# A helical minibinder against a MarR-type protein

The starting design was a 65-residue minibinder that laid two helices against an HTH marR-type domain-containing protein from Micrococcales. All structures and binding outcomes described here were computed, and none was measured in an experiment.

Target sequence: MSTVSDVSPADWELWRDYFRGARELGTALDRRLQDDAGISHPDYMLMLSLWEAPQHSLRTGELAEQLAWEKSRVSHQVSRMEARGLVVRRECETDARGVWVELTPEGSRLLLRATRDHTDAIREWFVDLLDDDEKRALSAIAKRMRATLGTACAEAVPPEAEARTGDAA

Starting binder: GLSAYQRQIVQDVIDLVDEDKENGEKSFAFYAGIVQYFLRKSFSEEERKELLKELLKEFEKWKKR

Structure prediction before any mutation:
């Protein structure tokens, strides 16, 4: 009860600014991805899921799970992308559990090329706006939100600040 | 060695570097880096090291062309 009544005007403004800023950033990134690579954000997410998987392939059920999409949405998206030569479906005659989706070589190269341009946009419009303290705080906030909500969000954008695993290669 | 799928990754990176040959070193560093990052969940550290060795080998060949 008290939690509902605890949203101050300042906290309301904080939420509004965050929500609108994040939405505008997402819209700008999606537009630039389309302009630079000719693909939509759903195209990119699906291709990234495949690219990260062994053999650049996943079953449609696995794609649905990773993307948090209904299976029918996955099927329709795959059909559109197959028509564009970005992915192919493979059916196993002996495996009744389903259809594999695999990136084509063209799809794989397009994903890598698109990621270069996408990373530049993320650096320009997100990473470069933050100092080290802000990056640290934002990382902690994002982790708390994900833990509280119990849902893994899709990582549509490679976080360069998390390149701790990139261990400065 | 590398599987055919892994060799295709190497070839894709080299092809992309060749598309931007004026910036070959920078381009290679970027694409090799994102490949390493994208594969962190599905490849072991050893598999990623082996892939990187082949990437570097093919990049040296590319530089000599």

On the binder's first helix, Y5 and I9 met the target's W51 and P54–H56 loop, while D12, L16 and E19 followed the target helix carrying R109, L112 and R113. Binder D20, in the connecting loop, paired with target R116. The binder's second helix ran back from target R116, past L112 and T115, to L48, W51 and E52. Each step mutated the best design so far, called the baseline.

## The second helix against target W51 and L112

Step 1 was I9V+L16M+F38Y+R40E. Binder I9 had touched target W51 and H56, L16 had touched L112 and R113, and F38 had rested on L48, W51, E52 and T115; R40 had no lasting partner. Given these mutations, the binder was predicted to bind far worse. The shorter V9 lost its hold, Y38 lost target T115, M16 added target R109, and E40 stayed free. Thinner packing around target W51 may have outweighed the gains, which included a salt bridge from binder K41 to target E52.

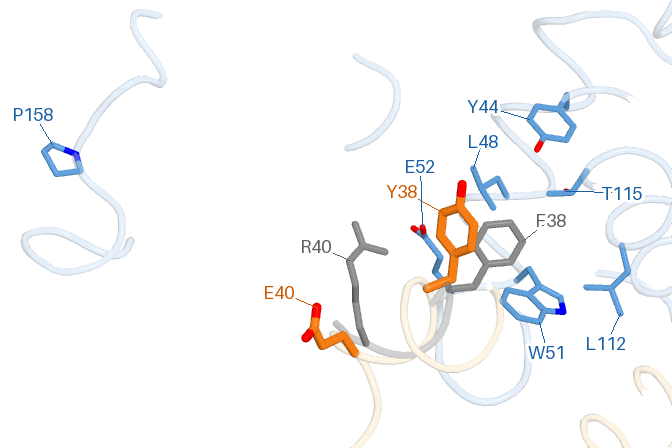
F38Y and R40E with target L48, W51, E52 and T115, showing old side chains in gray, new ones in orange and target residues in blue. Dashes in these pictures mark polar contacts in a single prediction; only those that persist from model to model count as bonds in the text.

Step 2 was K26E+I34L. Binder K26 had made no regular contact, and I34 had leaned on target T115. With this pair introduced, the computed verdict was improvement, and it became the baseline. L34 reached target L112 as well as T115, binder Y31 picked up target R113, and E26 remained off the interface. Leucine branches farther from the backbone than isoleucine and may have fitted better, although an added negative charge could also have helped against this arginine-rich surface.

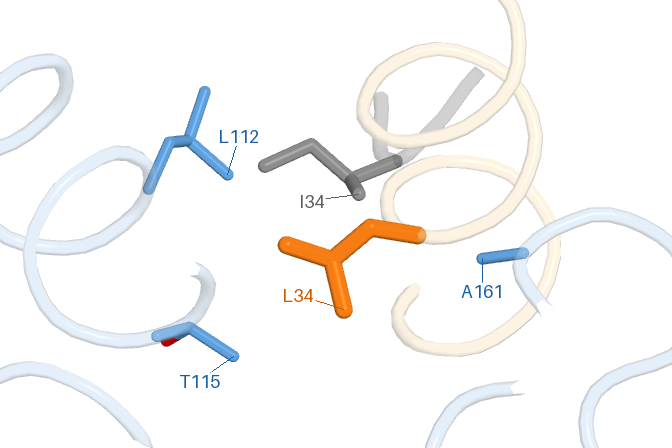
I34L beside target L112 and T115.

Step 3 was I9L+F38Y. Binder I9 had sat on target W51 and H56, and F38 on target L48, W51, E52, L112 and T115. Benchmarked against the baseline, the variant ranked far lower for predicted binding. L9 kept the same partners, but Y38 lost target L112 and T115, and binder Y31 lost target R113. Tyrosine had now let go of T115 twice, suggesting that its hydroxyl was hard to accommodate, though F38Y was never tested alone.

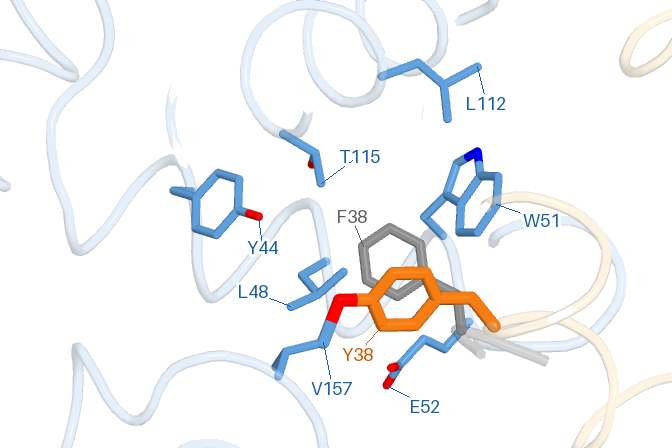
F38Y among target L48, W51, E52, L112 and T115.

Step 4 was Q8R+L16Y+G33L+L34K. Binder Q8 had grazed target P105 and R109, and G33 had no partner. Binder L16 and L34 had shared target L112, also reaching R113 and T115 respectively. Basically, the set pushed predicted binding steeply downward. The binder could not be placed reliably, so there were no new contacts to read. A charged lysine against the target's nonpolar L112 was one plausible cause, and crowding by tyrosine another.

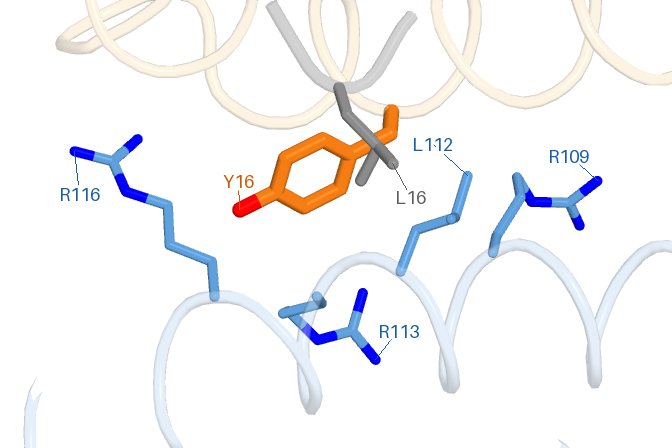
L16Y near target R109, L112, R113 and R116.

Step 5 was G33D+L34M, changing the binder's uninvolved glycine and the leucine that lay on target L112 and T115. With these changes, affinity was expected to decrease sharply. M34 retained both partners and D33 found none, while binder F38 slipped off target L112. That modest loss hardly explained so large a drop; methionine's flexibility or aspartate's poor fit in helices may have contributed.

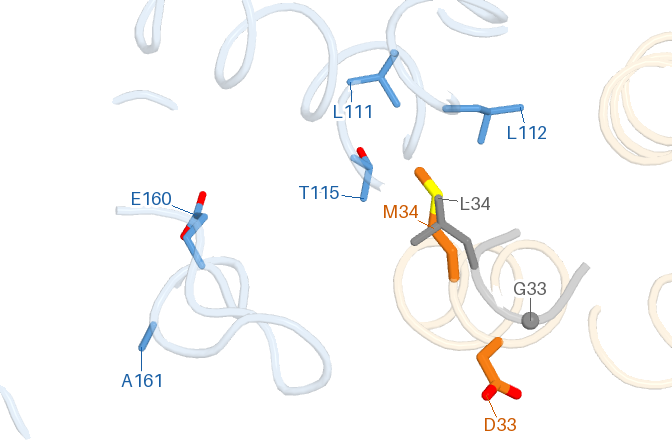
L34M and G33D near target L111, L112 and T115.

## The aromatic stripe from target R116 to W51

Step 6 was Y31K+F38H. Binder Y31 had covered target L112, R113 and R116, while F38 had spanned the patch from target L48 and W51 to T115. Given this pair, the binder would likely bind far worse. No dependable arrangement of the complex emerged. Lysine may have been repelled by the target's arginines, and histidine was probably too polar for the mostly hydrophobic patch.

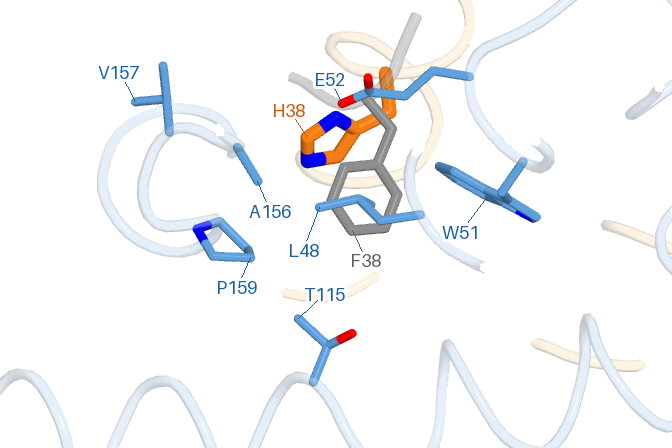
F38H with target L48, W51, E52 and T115.

Step 7 was D20E+F30I. Both binder residues had engaged target R116, D20 through a salt bridge and F30 through packing. Once they were replaced, the predicted verdict was severe impairment. E20 and I30 preserved those interactions, but binder S27 lost its hydrogen bond to R116, L34 traded target L112 for R116, and I9 left target W51. Such distant changes suggested that the whole binder had shifted.

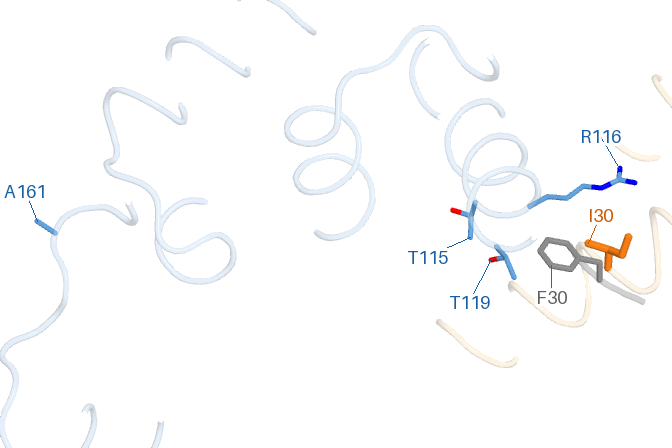
F30I beside target T115, R116 and T119.

Step 8 was V35Y+F38I. Binder V35 had touched target W51, which F38 also contacted along with L48, E52, L112 and T115. Compared with the baseline, this variant ranked far lower in modelled binding. Its position on the target was too uncertain to interpret. Tyrosine may have overfilled the valine's space, while isoleucine, branched close to the backbone, may have lacked the shape to replace the ring.

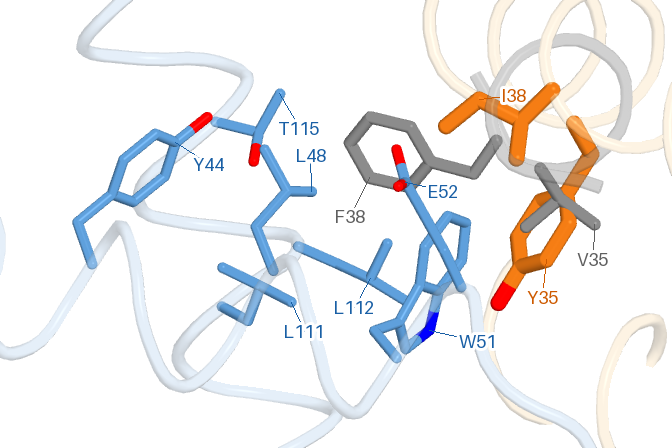
F38I and V35Y around target L48, W51 and L112.

Step 9 was E19Q+Y31W+L34M. Binder E19 had formed a salt bridge with target R113, Y31 had lain across target L112, R113 and R116, and L34 had met target L112 and T115. In essence, the combination drove computed binding far down. No trustworthy bound structure resulted. Removing the acid while reshaping the packing around target L112 probably disturbed too much of that helix's contact surface.

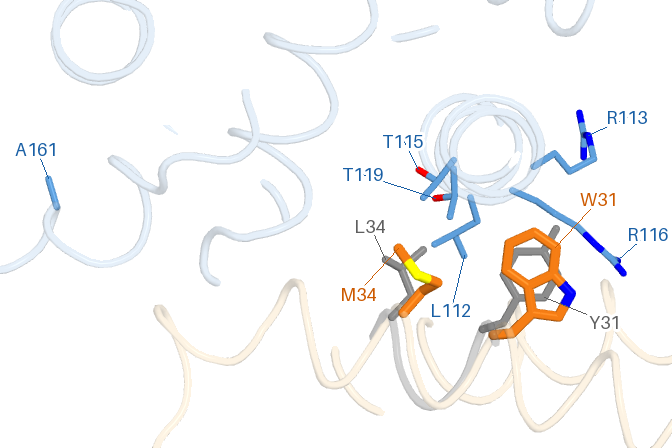
Y31W and L34M against target L112, R113, T115 and R116.

Step 10 was S27A+A29V+Y31L+L34A. Binder S27 had hydrogen-bonded to target R116, A29 had no stable contact, and Y31 and L34 had together covered target L112, R113, T115 and R116. With these substitutions, predicted affinity fell greatly. Again the binder found no clear placement. Shrinking both Y31 and L34 likely removed much of the surface buried at the center of the interface.

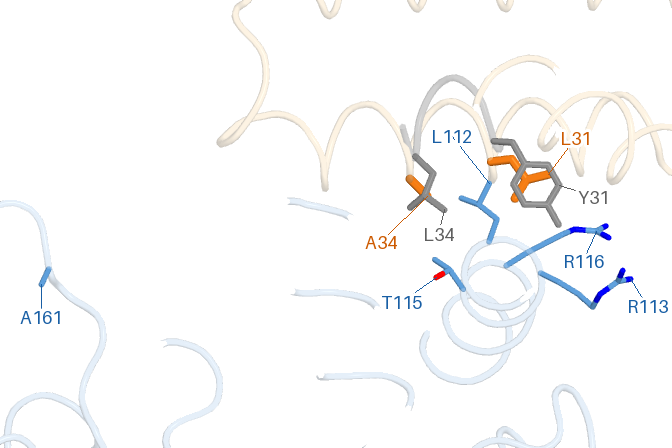
Y31L and L34A with target L112, R113, T115 and R116.

## The first helix and the target's P54–H56 loop

Step 11 was Y5L+Y31W+L39V. Binder Y5 had lain along target P54, Q55 and H56, Y31 on target L112, R113 and R116, and L39 on target W51. Given these mutations, the binder was expected to bind much more weakly. W31 and V39 kept their partners, but L5 lost target P54. Binder I9, S27 and F38 also lost target H56, R116 and E52 respectively. Leucine perhaps covered the loop less well than a ring, and the bulkier W31 may have displaced its neighbors.

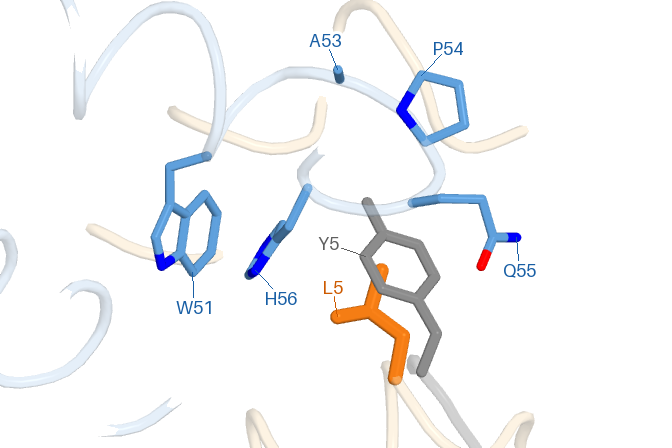
Y5L at target P54, Q55 and H56.

Step 12 was Y5W+D15W+K21P+Q36L. Binder Y5 had rested on the same target loop, D15 had only brushed target R109, and K21 and Q36 had stayed clear of the interface. With the set introduced, the modelled verdict was improvement, and all four mutations entered the baseline. W5 kept the loop contacts, W15 settled against target R109, and binder V35 gained target L112, although D20 lost its salt bridge to target R116. Tryptophan's flat face suits arginine, which may explain the gain. P21 and L36 made no lasting contact but could have steadied the binder's fold.

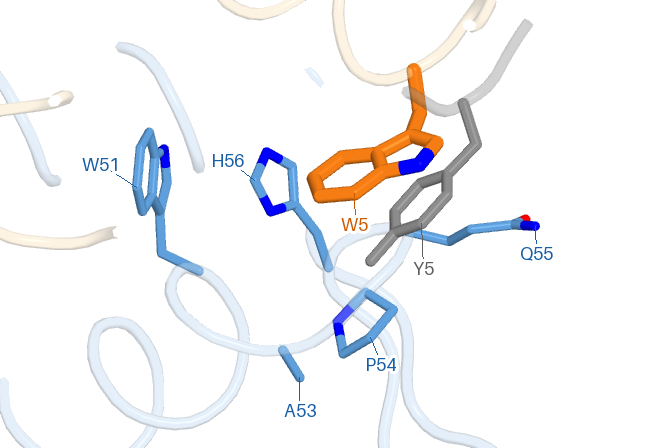
Y5W beside target W51, P54, Q55 and H56.

Step 13 was W5Y+S42T. Binder W5 had covered target P54, Q55 and H56, and S42 had just reached target E52. Benchmarked against the baseline, the variant ranked about equally for predicted binding and was not kept. Y5 held the loop and added a hydrogen bond to the backbone of target A53, while T42 remained marginal. Either ring apparently served here, hinting that the previous gain had come from mutations other than Y5W.

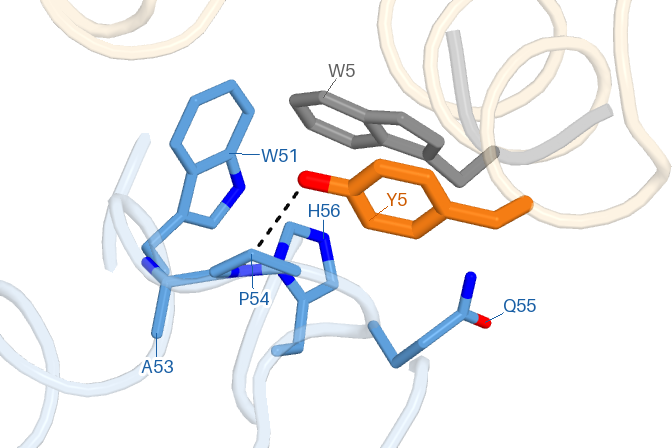
W5Y with target A53, P54, Q55 and H56.

## The two ends of the second helix

Step 14 was S27A+F38L+L39A. Binder S27 had hydrogen-bonded to target R116, F38 had touched target L48, W51 and L112, and L39 had also leaned on W51. Basically, these mutations pushed predicted binding upward, and they were carried forward. A27 and A39 only skimmed their old partners, while L38 met target L48, W51 and E52. Binder D20 regained its salt bridge to target R116, F30 gained target T115, and K41 gained target E52. Smaller side chains may have let the helix seat better, though no single mutation could be credited.

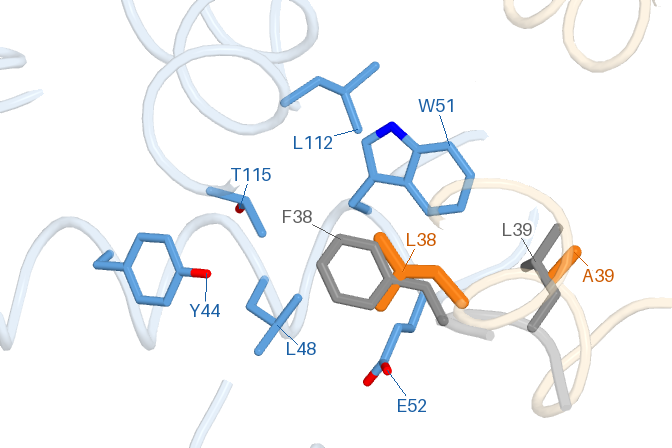
F38L and L39A near target L48, W51 and E52.

Step 15 was W15D+L34I+L38M. Binder W15 had contacted target R109, L34 target L112 and T115, and L38 target L48, W51 and E52. With these changes, affinity was predicted to decrease. D15 and I34 made only glancing contact, and M38 lost target E52. This was consistent with useful packing by W15 and L34, although their contributions could not be separated from that of L38.

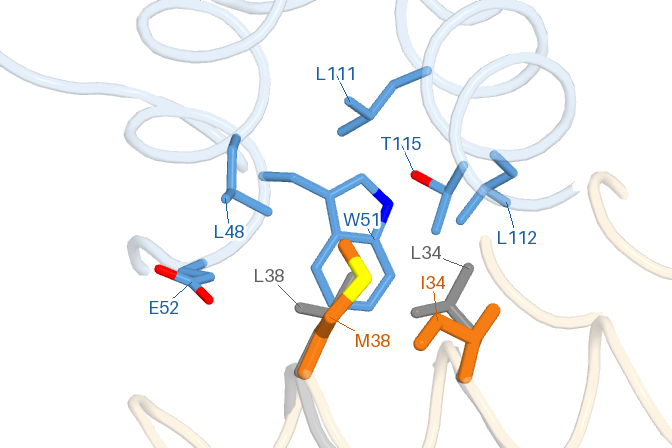
L38M and L34I with target L48, W51, E52, L112 and T115.

Step 16 was I9D+A27L+Y31W+A39S. Binder I9 had touched target W51 and H56, and Y31 target L112, R113 and R116; A27 and A39 had grazed target R116 and W51 respectively. Given this set, the binder would likely bind far worse. D9 and W31 kept their partners and added hydrogen bonds to target H56 and the L112 backbone respectively, L27 pressed on target R116, and S39 stayed peripheral. However, the binder lost D20's salt bridge, F30's contact with target T115, and S42's hydrogen bond to the target E52 backbone. The new bonds probably could not repay those losses and the cost of placing a charge against target W51.

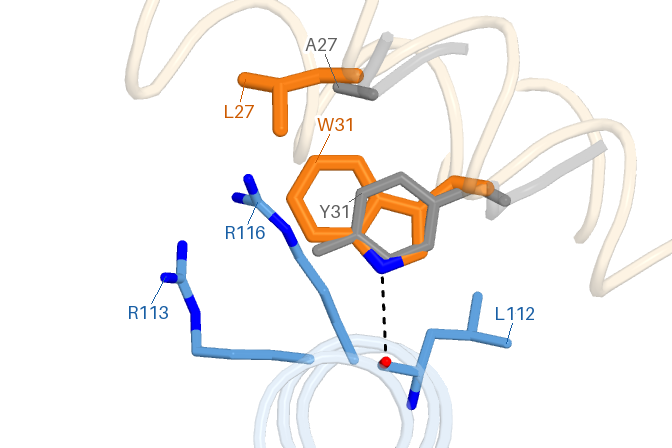
Y31W and A27L beside target L112, R113 and R116.

## What this target wants from a binder

The best design came from step 14 and carried Y5W+D15W+K21P+K26E+S27A+I34L+Q36L+F38L+L39A. It ranked far above the start for predicted binding, and its interface was modelled with confidence.

Final binder: GLSAWQRQIVQDVIWLVDEDPENGEEAFAFYAGLVLYLARKSFSEEERKELLKELLKEFEKWKKR

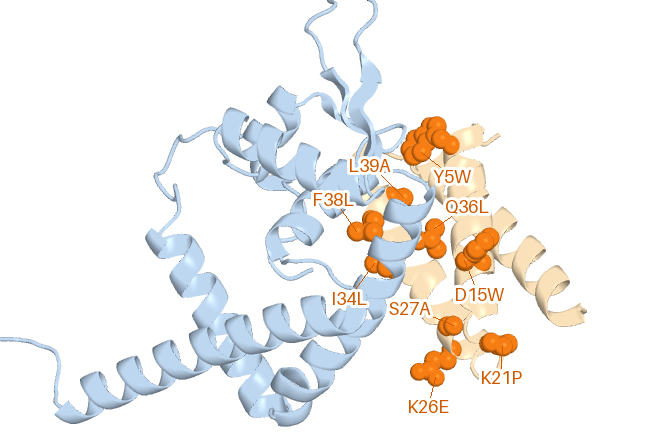
The final complex, with the target in pale blue, the binder in pale orange and side chains that differ from the start as orange spheres.

The predictions favored a closely fitted hydrophobic core, with binder L34 on target L112 and T115, L38 on target L48, W51 and E52, and I9 and V35 against target W51. Binder L16, F30 and Y31 covered the target helix around L112 and R116. At the edges, they favored tyrosine or tryptophan at binder position 5 for the target loop, tryptophan at 15 for target R109, and, alongside L38, alanines at 27 and 39. Binder acids D12, E19 and D20 paired with target R109, R113 and R116, although D12 was never varied.

The predictions disfavored designs with a charge at binder position 9, 31 or 34, a polar ring at 38, a bulky ring at 35, or methionine at 34 or 38. Every design that replaced binder I9 or Y31 also fared far worse. Because mutations always came in groups, these preferences remained inferences, but together they favored side chains that fitted the surface over those that simply added bulk or hydrogen bonds.